Designing a minibinder for a FAS1 domain protein

How can a small helical protein fit a surface that mixes charged side chains, nonpolar patches and exposed backbone? Covering nonpolar atoms is generally favorable, but polar groups stripped of water need new partners. That is the problem posed by this site, made mostly of loops, on a FAS1 domain-containing protein from Flavobacteriaceae.

The target sequence is: MKLKSLLLVCLLTVFTVSAQKYTNTQTQPTTKEWKGLTFSSEKSIFQNIENADEFSKAWPLFKDGVIAEDAMLTAFVMVNSSFNELTKDEEESLFADSWKPFVTYHLIPGRVDSNALVKAVANGNGTAYFDTVLGQRLGVKEVNGKLVLFDGQGNTAEIIASDYYHKNGFFHVVNGLLMPASEK

The starting binder, 93 residues long, is: SQQEYMDRIDEFQLALNKMYAIPYKKGVSEEFKKFLKAGQKKLFALLDRLEQAVANNAPPEEIEAIIEEIEEFIAEQEAKIEEYEEKDRERNQ

Predicted starting complex, target first:
Amino acid sequence: MKLKSLLLVCLLTVFTVSAQKYTNTQTQPTTKEWKGLTFSSEKSIFQNIENADEFSKAWPLFKDGVIAEDAMLTAFVMVNSSFNELTKDEEESLFADSWKPFVTYHLIPGRVDSNALVKAVANGNGTAYFDTVLGQRLGVKEVNGKLVLFDGQGNTAEIIASDYYHKNGFFHVVNGLLMPASEK
Amino acid sequence: SQQEYMDRIDEFQLALNKMYAIPYKKGVSEEFKKFLKAGQKKLFALLDRLEQAVANNAPPEEIEAIIEEIEEFIAEQEAKIEEYEEKDRERNQ
């Protein structure tokens, strides 16, 4: 009896959630799992990834204070293996000196889910560009049916899991990292 | 249809990316940043209304009216942005 009631509640929840795409229209928090982690539309990007083993290198970069609390934005959050592209010295320099430009280069204004990325790439004949919070652009392209981010430095980052919520937009999981151009 | 309206919302979010990334660029005055921040807040409120109306299956007349309001607001914002960009260009000479 209680199991049947639980299944009925789940069915009603499915009906209400299927018509809502953005966090600002949800009547209930949306949760979504990735590799045993549960992400929630009630949490900031940092709160969603803090203390997660898969993001142990990245989550300190997304601490509160880098992202305005009311900012409507989409983030590309990198897994630990993304940092394998860096030498130890490069990684140390990144975390000591250039972490803020690095983080803000992985943030784009707007609520941009994977469908919007695909549409932008199609409209751009295979390539789309987005302005970042840093003020430099990043590119998105489709390679072998996958969305791949790229910069002007020759780096790429593949979107490996997409359409997770934070309280003011989306975030996507990437397995690479992009580097902004150095300023002189 | 609801899908067509969801596609329209996606298009507005993409347009928002270009317009409201400007404050993060170099050479943008504080006056221009304040204008953009205020405009961004208003556009998000309009988008929230549109998204709510679509999610609730509001009558097409209501949804279309909100879409038109957003289009008019974007056009006004674009015109003002051009004015501010000219002003900032002159200031940075």

All structures and outcomes here are computed rather than measured, so any effect on binding may be mispredicted. Substitutions are always in the binder, and each variant is made from and compared with the template, the best design so far.

1. Suppose someone swaps in Q13N, Y20M and E51R. Would that be an upgrade for binding? No, the prediction is a large downgrade. In the template, Q13 on helix 1 rests against target R111, Y20 grazes target P109, and E51 on helix 2 lies against target Y22. The variant cannot be placed reliably on the target. A shorter amide, a missing ring or a reversed charge could each be responsible.

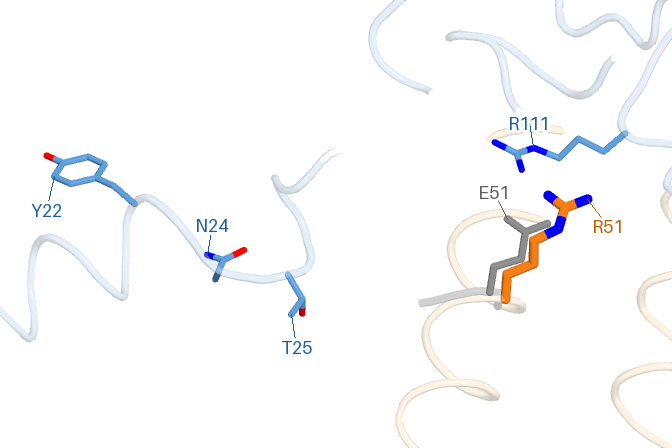
E51R is shown with target Y22, N24, T25 and R111, with the old side chain gray, the new one orange and target residues blue. Only one of the repeated predictions is pictured each time, with dashes for its possible hydrogen bonds; a bond that most other predictions lack is treated as absent in the text.

2. Does Y24L reduce how well the binder holds onto the target? Yes, the predicted hold is greatly reduced. Y24 on helix 1 contacts target V133, and with leucine there, no dependable binding arrangement emerges. Leucine is hydrophobic too, so this lone substitution suggests that the site needs the reach or flat ring of tyrosine.

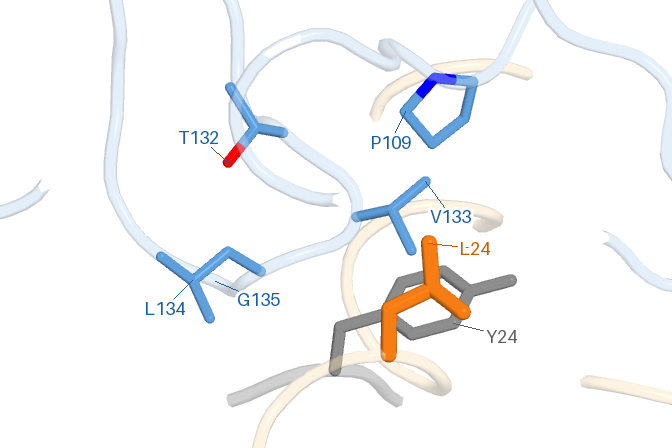
Y24L is overlaid on the template's pose near target P109, V133 and L134.

3. Is the combination of D10K, N17M and L47Q neutral as far as binding goes? No, it is predicted to be highly detrimental. On helix 1, D10 forms a salt bridge with target K21 and a hydrogen bond to target Y22, while N17 hydrogen-bonds to the backbone of target P109 and D131. L47 on helix 2 has no steady contact. The variant's placement is uncertain, plausibly because lysine reverses a paired charge and methionine cannot replace the amide's hydrogen bonds.

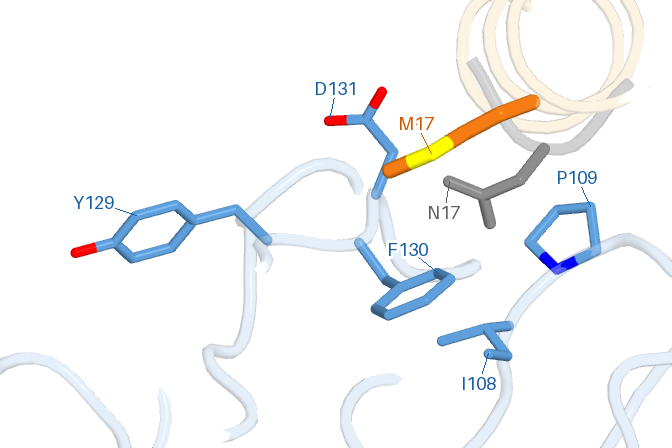
N17M is overlaid on the template's pose beside target P109, F130 and D131.

4. If we swap in Q2F, E51I and Q52H, does the binder hold on any differently? Yes, it is predicted to lose some hold. On helix 2, position 51 trades packing against target Y22 for a glancing contact with target R111, and position 52 loses its light touch on target T25. Loop position 2 has no steady partner either way. The binder shifts, breaking D10's salt bridge to target K21 and N17's bond to the backbone of target D131, which may explain the decline.

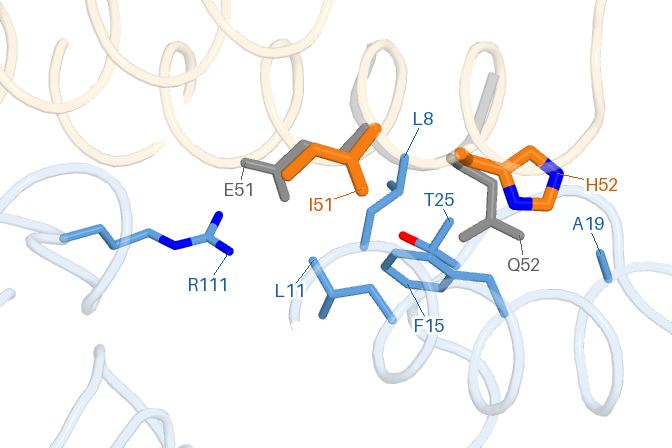
E51I and Q52H are shown with target A19, T25 and R111, with the template overlaid on the new pose.

5. Would swapping in K18D, Y20F and K25I be an upgrade? No, a large downgrade is expected. K18 and Y20 on helix 1 only brush target D131 and P109, respectively, and loop residue K25 has no steady contact. The variant finds no reliable placement, which such sparse contacts do not readily explain. Repulsion between the new aspartate and target D131 is one possibility.

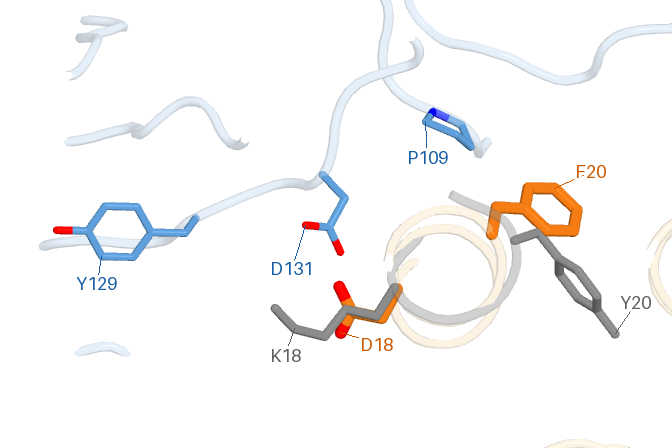
K18D and Y20F are overlaid on the template's pose near target P109, Y129 and D131.

6. Do M6E, L14V and F32H reduce the binder's hold? No, the predicted hold becomes firmer, and this variant becomes the template. On helix 1, L14 contacts target V112 and F130, whereas V14 meets target A116, A120 and F130. Position 6 loses a faint contact with target K21, and position 32 on helix 2 has no steady partner before or after. As the binder shifts, D7 settles against target K119 and D10 against target N115, though Q13's packing and D48's salt bridge with target R111 are lost. The smaller valine may let the helix seat differently, but its contribution is not isolated.

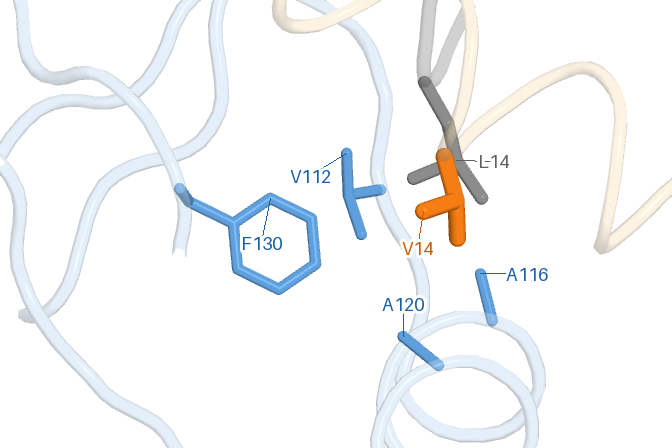
L14V is shown among target V112, A116, A120 and F130.

7. Are E11Q, N17D and K37H together a neutral change? No, they are computed to be very harmful. In the template, E11 skims target K119 and N123, N17 bonds to the target backbone, and K37 on helix 2 pairs with target D70. No trustworthy complex emerges for the variant. Aspartate lacks asparagine's hydrogen-bond donor and histidine is mostly uncharged, so two polar attachments may fail at once.

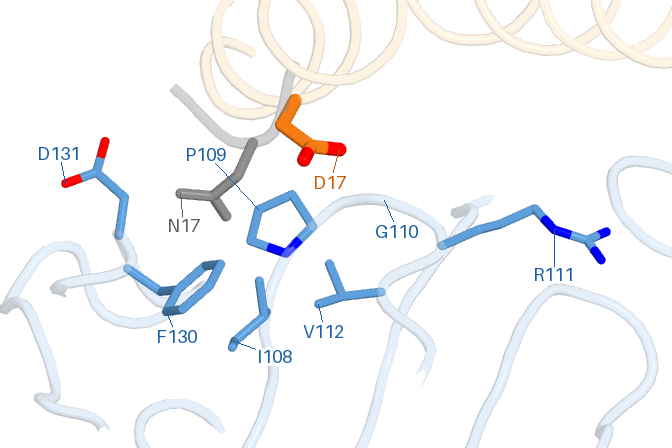
N17D is shown with target P109, G110, R111, F130 and D131.

8. With D10E, N17Y and Q40L, does the binder hold on any differently? Yes, it is predicted to lose much of its hold. D10 lies against target N115, A116 and K119, N17 keeps its backbone bonds, and Q40 on helix 2 hydrogen-bonds to the backbone of target M72. Where the variant sits is unclear. Tyrosine may be too bulky at position 17, and leucine's side chain cannot make Q40's bond.

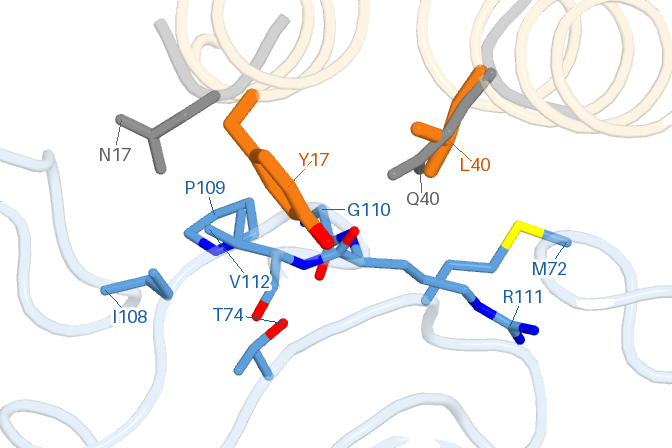
N17Y and Q40L are overlaid on the template's pose near target M72, P109 and R111.

9. Suppose someone swaps in E51L. Would that be an upgrade? Yes, a large predicted upgrade, and this variant becomes the template. E51 contacts target K21 and Y22, forming a salt bridge with the lysine, while L51 keeps only the contact with the tyrosine. The binder repositions so that D10 hydrogen-bonds to target Y22 and Q13 moves its packing from target Y22 to R111. Leucine against an aromatic ring, together with this adjustment, apparently outweighs the lost salt bridge in this setting.

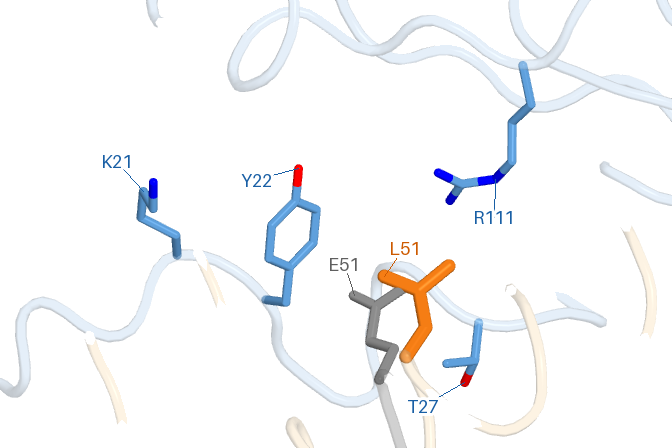
E51L is shown with target K21, Y22, T27 and R111.

10. Does Q13W loosen the binder's hold? Yes, the modelled hold is much weaker. Q13 now hydrogen-bonds to target Y22, R111 and D113. Tryptophan lies against target Y22 and R111 and bonds to the latter's backbone, but does not reproduce that network. The binder also shifts, losing D7's packing against target K119 and D10's against target N115. A slim amide seems to suit this polar cluster better than a bulky ring.

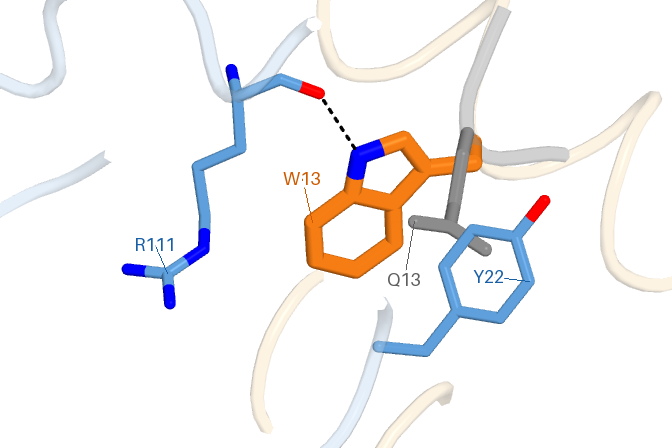
Q13W is shown with target Y22 and R111, with the template overlaid on the new pose.

11. Is the set F44E, D48E and A79E neutral for binding? No, it is predicted to be detrimental. F44 on helix 2 rests on target M72 and R111, whereas E44 finds no steady partner in the shifted complex. Position 48 gains only light contact with target T23 and T25, and position 79 on helix 3 gains none. Losing the ring's packing with no replacement contact may be the cost.

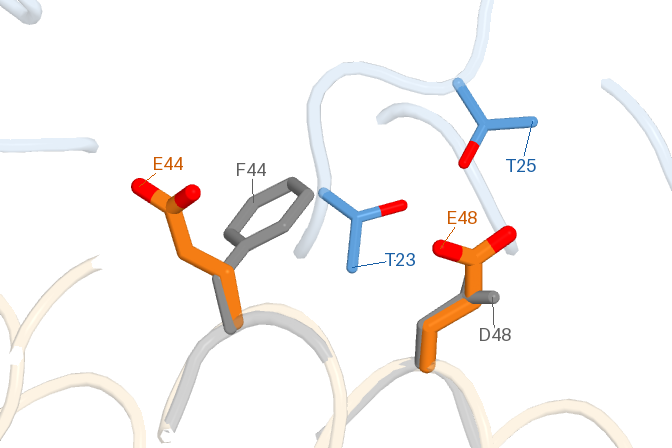
D48E and F44E are shown with target T23 and T25, with the template overlaid on the new pose.

12. If we introduce Q40I, A55L and N56Y, does the hold change? Yes, the predicted hold falls sharply. On helix 2, Q40 bonds to the backbone of target M72, A55 fits against target T23 and N24, and N56 hydrogen-bonds to target N24. After the substitutions the binder shifts, and these positions offer only L55's faint contact with target A19. Two lost hydrogen bonds and extra bulk at position 55 are plausible causes.

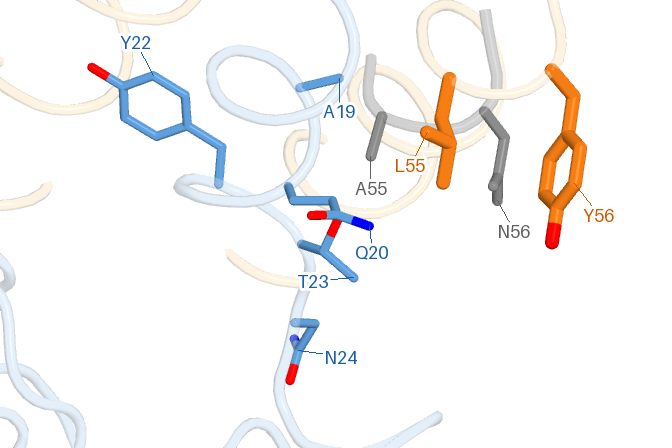
A55L and N56Y are shown with target A19, Q20, Y22, T23 and N24.

13. Would I22L, F44L and A55E make an upgrade? No, the computed result is a downgrade. Position 22 on helix 1 has no steady contact in either form. L44 merely brushes target Y22 and M72, in place of the ring's fuller contact with target M72 and R111. Position 55 leaves target T23 and N24 and only grazes target F15 and A19. Looser packing along helix 2 probably contributes.

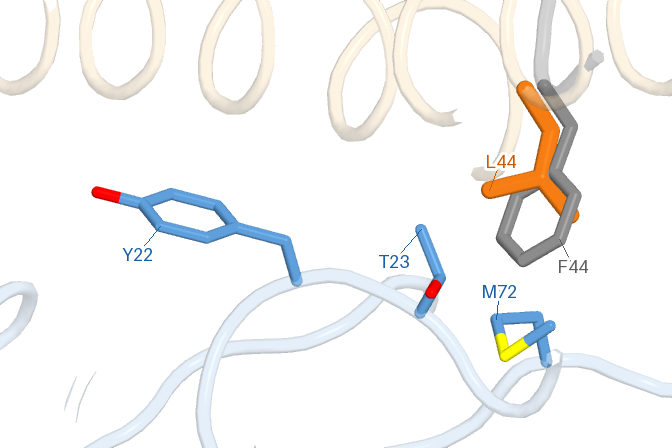
F44L is shown with target Y22, T23 and M72, with the template overlaid on the new pose.

14. Do Q13W, H32F and F44L reduce the hold? Yes, it is expected to drop greatly. W13 leans on target T25 and R111 without glutamine's hydrogen bonds, position 44 loses steady contact with the target, and position 32 still has none. Since Q13W alone brings a large predicted loss, it could account for much of this one.

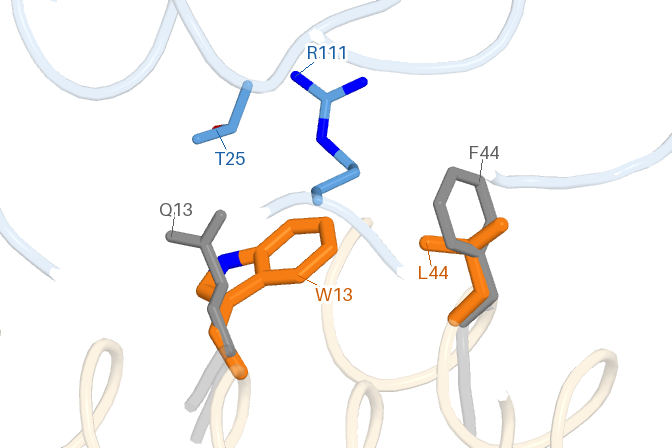
Q13W and F44L are shown with target T25 and R111, with the template overlaid on the new pose.

15. If we swap in F44E, L51E and E83K, does the binder hold on any differently? Yes, it is predicted to hold on better, and all three substitutions are kept. In the shifted complex, E44 replaces the ring's packing with a salt bridge to target R111. Where L51 only rests on target Y22, E51 also contacts target Q20 and hydrogen-bonds to the backbone of target K21, Y22 and T23, and to that threonine's side chain. Position 83 on helix 3 has no steady contact either way. E44 lacks its salt bridge in variant 11, and E51 lacks these backbone bonds before variant 9, so each glutamate's value probably depends on how the binder sits.

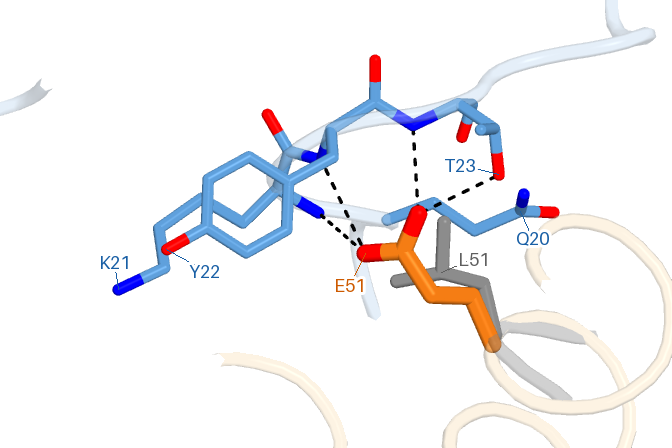
L51E is shown with target Q20, K21, Y22 and T23, with the template overlaid on the new pose.

Variant 15 is the best design overall, predicted to bind far better than the start. It carries M6E, L14V, F32H, F44E and E83K, with position 51 back to its original glutamate.

Its sequence is: SQQEYEDRIDEFQVALNKMYAIPYKKGVSEEHKKFLKAGQKKLEALLDRLEQAVANNAPPEEIEAIIEEIEEFIAEQEAKIEKYEEKDRERNQ

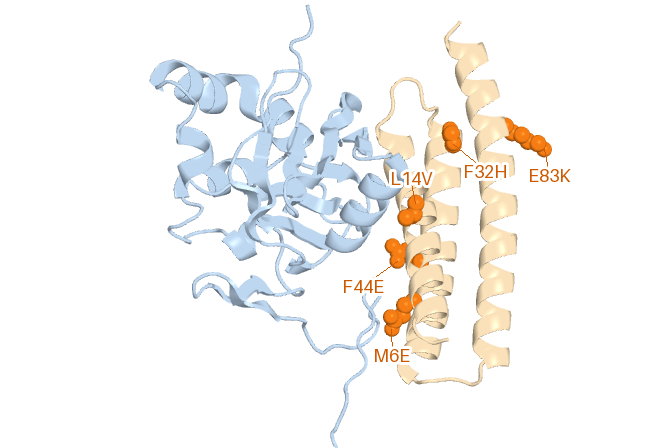
The whole final complex is shown with the target pale blue, the binder pale orange and side chains that differ from the start as orange spheres.

What does this target want from a binder? On helix 1, the predictions favor acidic D7 and D10 facing the target's lysines, glutamine at 13 beside target Y22 and R111, asparagine at 17 bonding to the target backbone, and tyrosines at 20 and 24 around target P109. On helix 2, they favor K37 opposite target D70, a small residue at 55, and glutamates at 44 and 51 when these reach target R111 and the backbone of target K21 to T23. Alongside F44, leucine is preferred at 51.

The clearest things to avoid, according to the predictions, are tryptophan at 13 and leucine at 24, each tested alone. Replacing N17, Y20 or Q40, enlarging A55, or leaving position 44 without a firm partner also looks unfavorable, though that evidence comes only from combined substitutions.